Interviewer: The target is a DUF3060 domain-containing protein from Deinococcus: MPTSHTSPLAAALVAVLALHGVTAAQSATMTVPGLGQVLAGNATRQTLDCQGGAMTVNGNDNRVTLKGRCLRVSVNGNGNTVTAGTVGQIIVHGRGNAVRWHRAISGTRPAATLTGSGNTTPHY

The starting binder is this nanobody, numbered sequentially along its chain: QVQLVESGGGLVQPGGRLRLSCAASGFTSGILGMQWYRQSPGTERELVAAINLADGITDYGDSVKGRFTISRDNAKTTVYLEMNSLKPEDTATYYCSAWEGFRQYWGRGTQVTVSS

Predicted complex (target, then binder):
């Protein structure tokens, strides 16, 4: 009897899975004055809207899809995969992170600062 | 246990300067960011400055841009507020705040008085 496979989880909501019996990994997002939107979590799968601002992903093994225009995408941690449409600036600290981007807000590519190892910003 | 301790407040003349410090301790996971707020009697607490400890990016309230600077000590979870060109309207209790996960923590505040 499969317990729910995790989904990726879920948002303001909770998600879960069990396949296997796995519940969705717990995450939290909020808008913090002066700091923008922040996701703090591990092993989550989320779709969030940058709404023209900054998004920080803090944690490990997250899979995040970002809608809207993102002035800045910041990733701190390991093993995160972020897929964004339109991006101005990308900042990554850690290991093995990927920030996939489609369009730059200005110029032909987002401004990118990558620190650590194994971090990439693939264009799609 | 979580503590935020502000220091460096005092009395200063208009045009003067002060440096506030906020030392954070007792946090069990990473601090996402730290902020300075201020409040005068009869008013709402307002954001003065913020720093994202993940990427180092800062933001400021409009009334202090160009005069105040927030910074951090890389070796410790301490942030500073350098306050220049102080005006009487900067008189307030200044509070340090820090975010860990979903929780916002506050210090007890330090008084800044700008008066001739």
């Amino acid at each position: 009897m499969p317990t729910s496979h995790t989904s990726p989880l879920a948002a303001a909501l909770v998600a879960v899975l069990a396949l296997h019996g796995v519940t969705a990994a717990q995450s939290a997002t909020m808008t913090v004055p002066g700091l923008g939107q922040v996701l703090a979590g591990n092993a989550t799968r989320q779709t969030l809207d940058c709404q023209g601002g900054a998004m920080t992903v803090n944690g490990n093994d997250n899979r995040v899809t970002l809608k809207g225009r993102c002035l800045r995408v910041s990733v701190n941690g390991n093993g995160n995969t972020v897929t964004a449409g339109t991006v101005g600036q990308i900042i990554v600290h850690g290991r093995g992170n990927a920030v996939r981007w489609h369009r730059a807000i200005s110029g032909t590519r987002p401004a990118a600062t990558l620190t650590g190892s194994g971090n990439t910003t693939p264009h799609y | 246990q979580v503590q935020l301790v502000e220091s460096g407040g005092g009395l200063v003349q208009p045009g003067g300067r002060l440096r506030l410090s906020c030392a954070a301790s007792g946090f069990t996971s990473g601090i996402l960011g730290m902020q300075w707020y201020r409040q005068s009697p009869g008013t709402e607490r307002e954001l003065v400055a913020a720093i994202n400890l993940a990427d180092g990016i800062t933001d400021y309230g409009d009334s202090v841009k160009g005069r105040f600077t927030i910074s951090r000590d890389n070796a410790k979870t301490t942030v500073y507020l350098e306050m220049n060109s102080l005006k009487p309207e900067d008189t307030a209790t200044y509070y340090c705040s820090a975010w860990e996960g979903f929780r916002q923590y506050w210090g007890r505040g330090t008084q800044v008085t700008v008066s001739s």

Designer: All structures and binding outcomes here are computed predictions, with no experiment behind them.

Interviewer: What happens when the binder takes A50T and F102W?

Designer: A predicted loss, so the starting design remains the baseline. Binder A50 in CDR2 rests against target G34 and L35, while F102 in CDR3 only grazes target S27 and M30. Both replacements are bigger and might crowd the interface, but this candidate cannot be placed reliably, so the cause is uncertain.

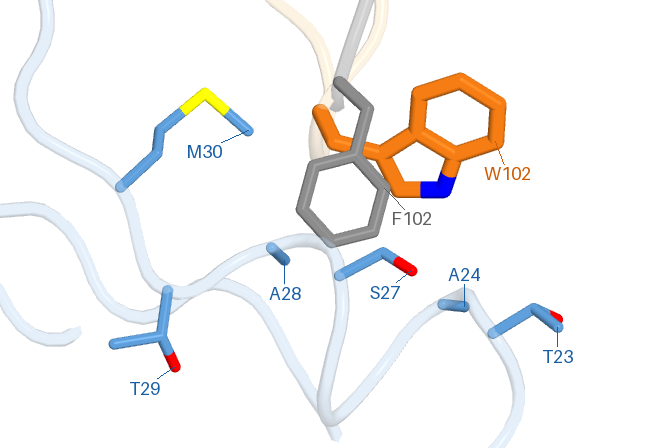
Binder mutation F102W near target S27, A28 and M30, with the old side chain gray, the new one orange and target residues blue. Only one of the repeated predictions is pictured each time, with dashes for its possible hydrogen bonds; some don't hold up in repeat predictions, and the text doesn't count them.

Interviewer: How about L32Y with W99I?

Designer: Predicted binding is essentially unchanged, and the baseline stays. In CDR1, tyrosine keeps the leucine's contact with target V38 and adds N58. In CDR3, isoleucine holds on to target V32 but gives up the tryptophan's contact with M30. The two changes may offset each other.

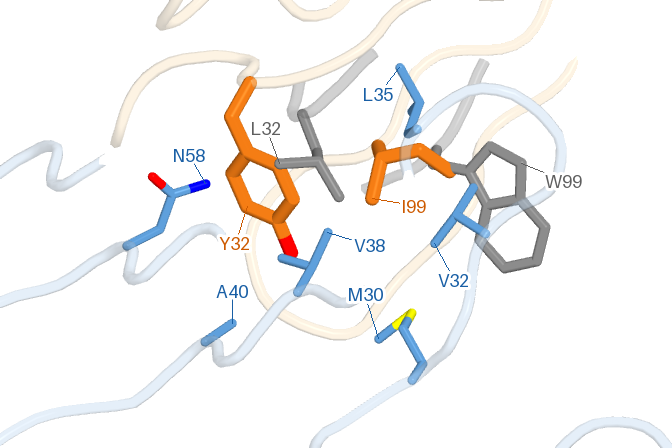
Binder mutations L32Y and W99I with target M30, V32, V38 and N58.

Interviewer: And L32S together with A54Q?

Designer: That pair brings a predicted loss and is dropped. Binder L32 lies against target V38, and A54 in CDR2 skims target N76 and H93. Serine may remove useful hydrophobic surface, but there is no trustworthy model of this complex to check that against.

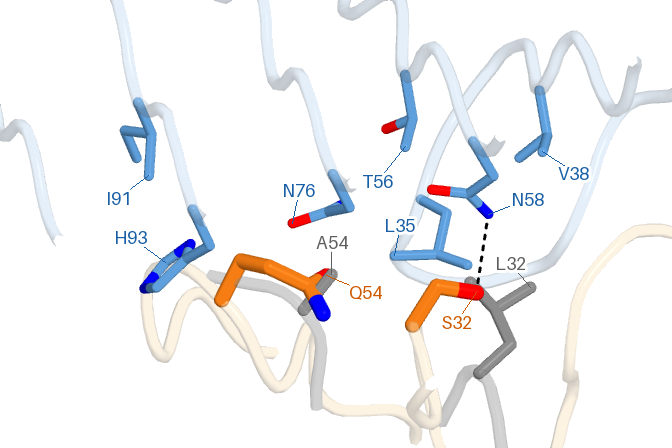
Binder mutations A54Q and L32S with target V38, N76 and H93.

Interviewer: What do L32W and F102M do?

Designer: They give a predicted gain, and both enter the baseline. Where leucine meets only target V38, binder W32 spreads across target V32, L35, V38 and N58. The flexible M102 replaces the phenylalanine's glancing touch with packing against target A28, T29, M30, V38 and A40. Fuller coverage of this mostly nonpolar surface probably helps, though neither mutation can take the credit alone.

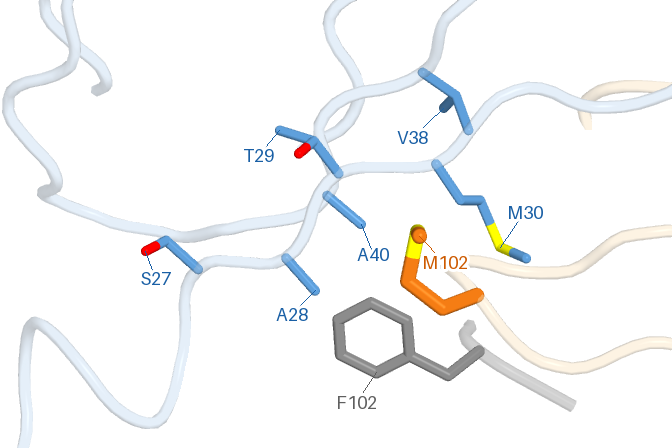
Binder mutation F102M with target A28, T29, M30, V38 and A40.

Interviewer: Suppose W32L restores the leucine, alongside G101M.

Designer: The result is a predicted loss, so W32 and G101 stay. Leucine still reaches target L35 and V38 and picks up T56, but loses V32 and N58. Binder G101 brushes target A40, and methionine extends that to neighbors such as N42 and N58 without settling against any. Binder M102 also loses target T29. This fits a preference for a broad ring at binder position 32, although M101 could share the blame.

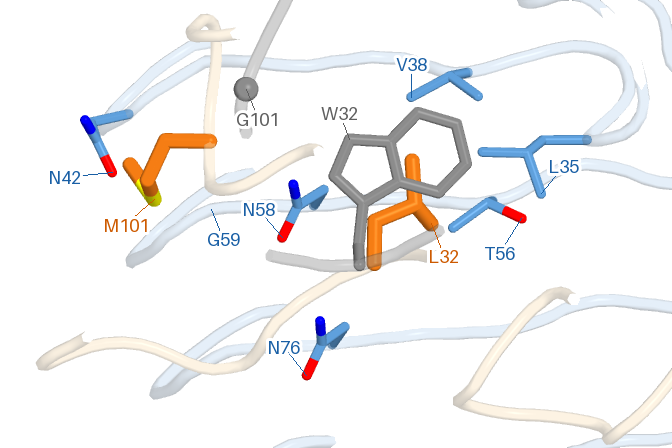
Binder mutations W32L and G101M with target L35, V38, T56 and N58.

Interviewer: Where does I57W plus G101A lead?

Designer: To a predicted gain, and this candidate becomes the baseline. Binder position 57 in CDR2 leans on target R72 before and after, while A101 adds faint touches of target V38 and N58 to the one at A40. The contacts change too little to explain much. An aromatic ring may suit the arginine's flat, charged end, or alanine may steady CDR3.

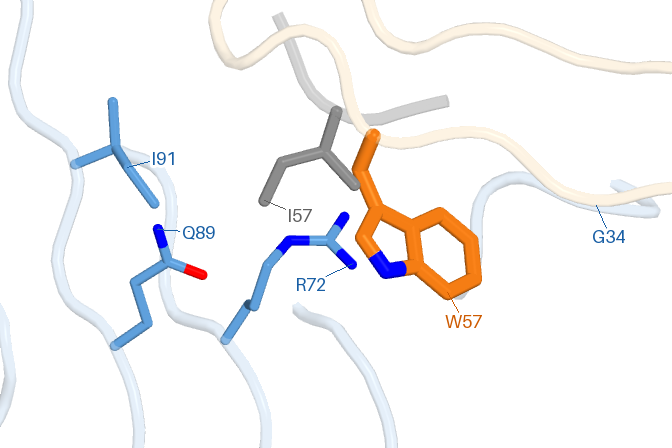
Binder mutation I57W with target G34, R72, Q89 and I91.

Interviewer: What comes of A54N and D55T?

Designer: A predicted gain, with both carried forward. Binder A54 only just reaches target H93, whereas N54 settles against target N76. Binder T55 keeps the aspartate's contact with target I91 but gives up its salt bridge to R72, so that bridge appears dispensable here. An amide beside an amide is a plausible match, as is threonine's methyl beside isoleucine, but their effects cannot be separated.

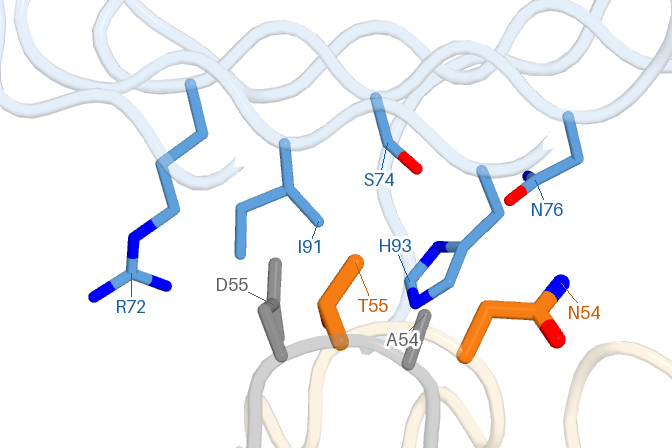
Binder mutations D55T and A54N with target R72, N76, I91 and H93.

Interviewer: What about N54E by itself?

Designer: The predicted loss is large, and N54 stays. Like asparagine, glutamate lies against target N76, and it even forms a hydrogen bond there, so the contacts do not explain the result. One possibility is that partly burying a negative charge costs more than the bond repays.

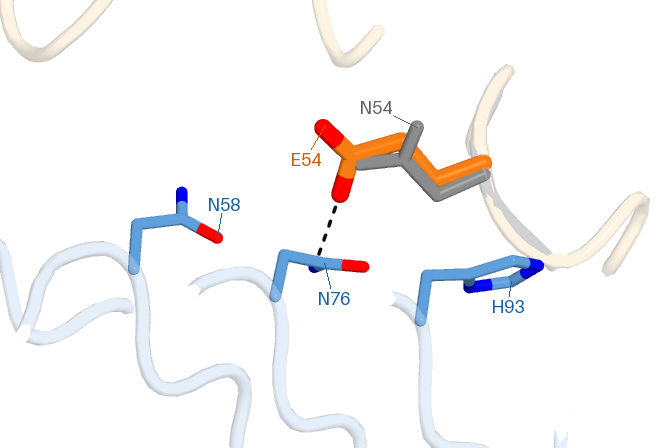
Binder mutation N54E with target N58, N76 and H93.

Interviewer: And N54P at the same position?

Designer: Proline gives a predicted loss and is not kept. It trades the contact with target N76 for packing and a backbone hydrogen bond with target H93. That may be a poor exchange, or the rigid ring may strain CDR2.

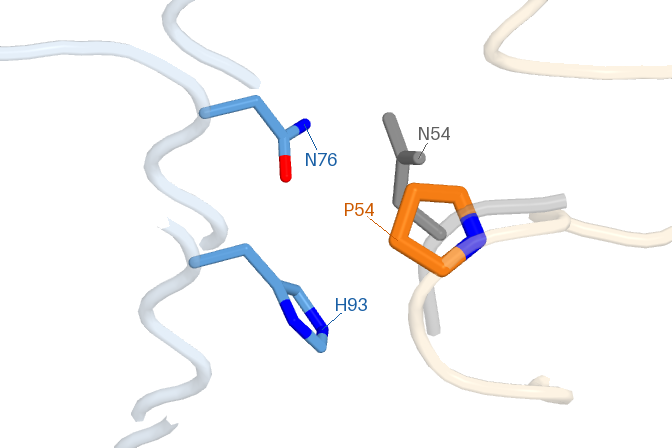
Binder mutation N54P with target N76 and H93.

Interviewer: How does a candidate with W57L and M102L fare?

Designer: It shows a predicted loss, leaving the baseline as it is. In the current model, binder W57 spans target R72, S74, Q89 and I91 and hydrogen-bonds to Q89. Leucine retains only R72. Binder L102 keeps the methionine's partners except target T29. The shrunken footprint at position 57 seems the likelier cause, though the pair leaves that open.

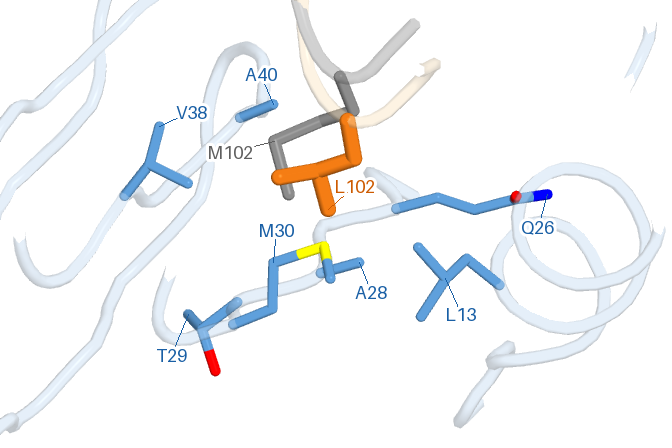
Binder mutation M102L with target A28, T29, M30, V38 and A40.

Interviewer: What is the effect of G33S with N52R?

Designer: A large predicted loss, so neither is adopted. Binder G33 lightly touches target L35, and binder N52 does the same with target L35 and T56. No dependable arrangement emerges for the mutated complex. These positions may have little spare room, but that is only an inference.

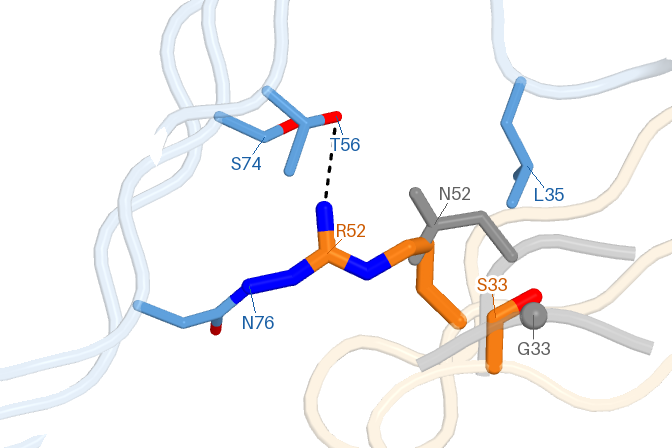
Binder mutations N52R and G33S with target L35, T56, S74 and N76.

Interviewer: What does M102V do on its own?

Designer: It produces a large predicted gain and joins the baseline. Valine keeps target A28 and M30 while letting go of T29, V38 and A40, and binder Q35 stops packing against target L35. The gain belongs to this mutation, yet the reduced contacts do not account for it. Perhaps a short, branched side chain loses less freedom on binding than methionine does, or shapes CDR3 more favorably.

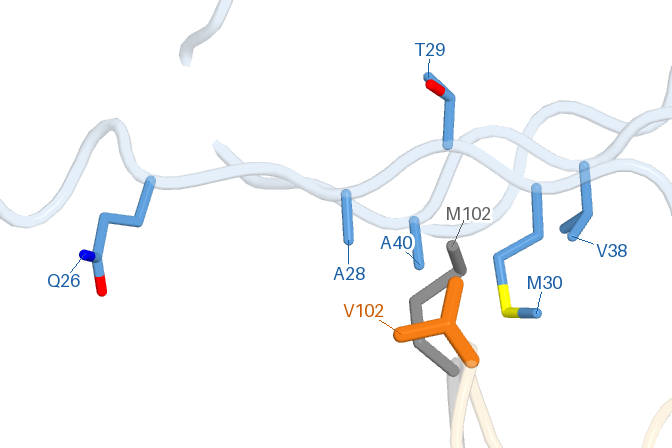
Binder mutation M102V with target A28, T29, M30, V38 and A40.

Interviewer: How do N52I and T55L compare with that baseline?

Designer: They cause a large predicted loss and are set aside. Binder I52 presses against target L35 and T56, which asparagine only skims, and binder L55 extends from target I91 to N76 and H93. But the nanobody shifts. Its N54 gains target H93, its W32 loses target V32, and its W57 loses target S74 and the hydrogen bond to Q89. The new packing seems to come at the expense of the tryptophans' fit.

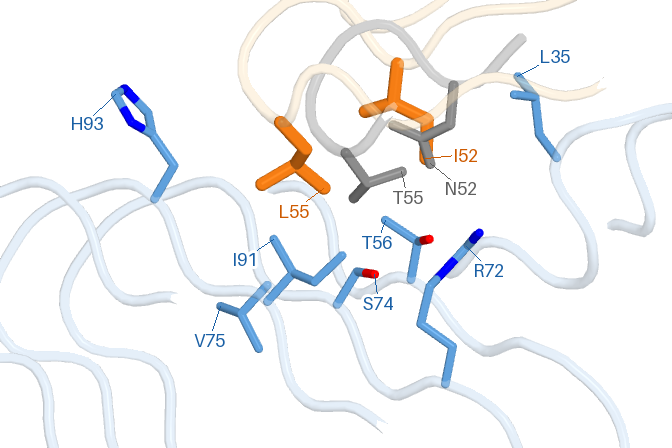
Binder mutations T55L and N52I with target L35, T56, I91 and H93.

Interviewer: And L53P combined with N54G?

Designer: Here the predicted loss is large, and the baseline holds. Binder position 53 has no consistent target partner as either residue. Glycine removes the packing and hydrogen bond that binder N54 now makes with target N76, leaving a faint touch of H93. Binder Q35 regains target L35, but W57 loses target S74. Both the missing amide and an altered CDR2 backbone could contribute.

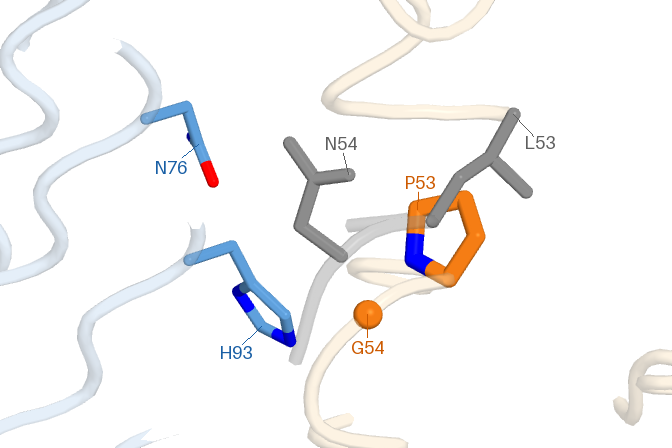
Binder mutations N54G and L53P with target N76 and H93.

Interviewer: What follows from T55H and D59P?

Designer: A large predicted loss, so both are discarded. Histidine keeps the threonine's contact with target I91, adds R72 and hydrogen-bonds to S74. Proline, like the aspartate, sits against target G34. Elsewhere, binder V102 gains target V38, but binder A50, N54 and W57 lose packing with target G34, N76 and S74, respectively. A bulkier ring or a constrained backbone may unsettle CDR2.

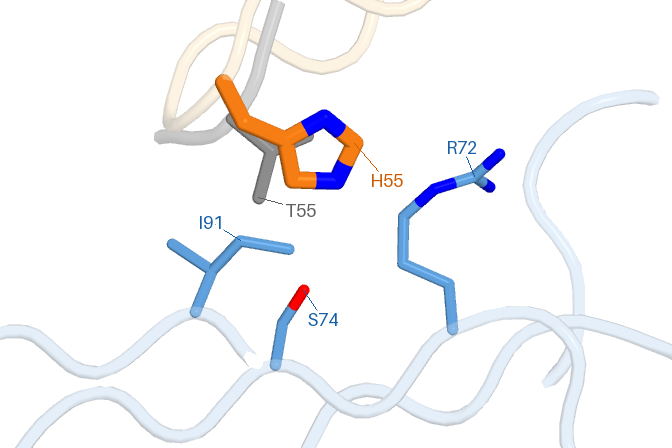
Binder mutation T55H with target R72, S74 and I91.

Interviewer: What about N54F and W57F?

Designer: This candidate comes out as a predicted loss and is not retained. Binder F54 stays against target N76 but cannot hydrogen-bond through its side chain, and a backbone bond to target H93 appears instead. Binder F57 keeps target R72, Q89 and I91 while losing S74 and the hydrogen bond to Q89. That suggests polar groups matter at one or both positions.

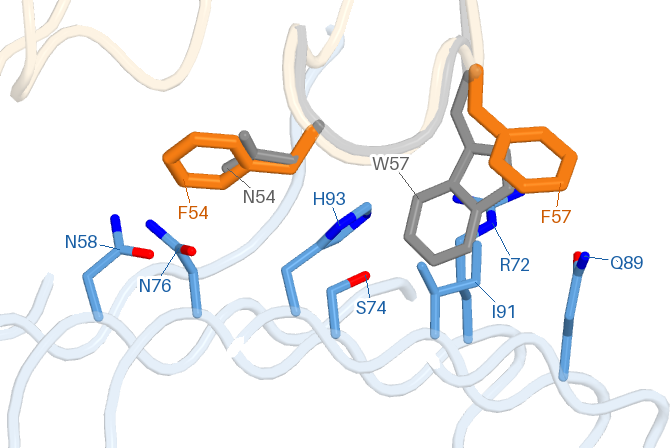
Binder mutations W57F and N54F with target R72, S74, N76, Q89 and H93.

Interviewer: Which design is best overall?

Designer: The one carrying L32W, A54N, D55T, I57W, G101A and F102V. It shows a large predicted gain over the start, and its interface is modelled with confidence. Its sequence is: QVQLVESGGGLVQPGGRLRLSCAASGFTSGIWGMQWYRQSPGTERELVAAINLNTGWTDYGDSVKGRFTISRDNAKTTVYLEMNSLKPEDTATYYCSAWEAVRQYWGRGTQVTVSS

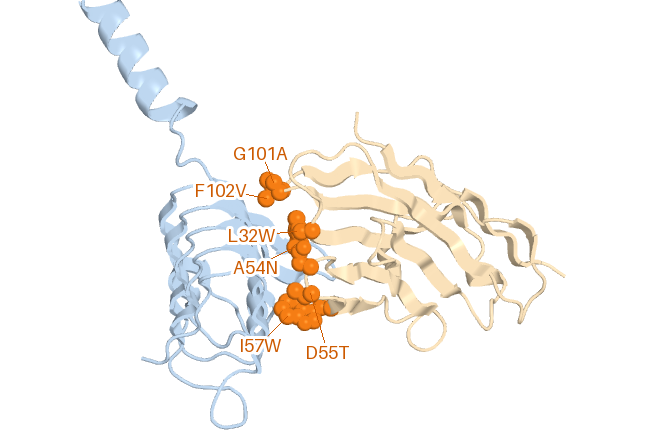
The whole final complex, with the target pale blue, the binder pale orange and side chains that differ from the start as orange spheres.

Interviewer: So what does this target want from a binder?

Designer: The predictions favor hydrophobic cover for the target's nonpolar patch. That means a broad aromatic ring at binder position 32, where tryptophan spans target V32, L35, V38 and T56, and a compact valine at binder position 102 against target A28 and M30. Binder W99 covers target M30 and V32, although isoleucine is tolerated there alongside L32Y. Binder Q35, L47, A50 and D59 cradle the target's P33 to L35 stretch, with Q35 hydrogen-bonding to the backbone of P33.

In CDR2, they favor side chains that both pack and hydrogen-bond: a neutral asparagine at 54 facing target N76, and tryptophan at 57 lying across target R72, S74 and I91 and bonding to Q89. Between them, a modest threonine at 55 meets target I91.

They disfavor glutamate or proline at binder position 54. Paired mutations also argue, less directly, against enlarging binder positions 33, 50, 52 and 55, shrinking the tryptophan at 32 or 57, or putting proline at 53 or 59. Extra contacts alone do not ensure better predicted binding, especially when they displace existing ones.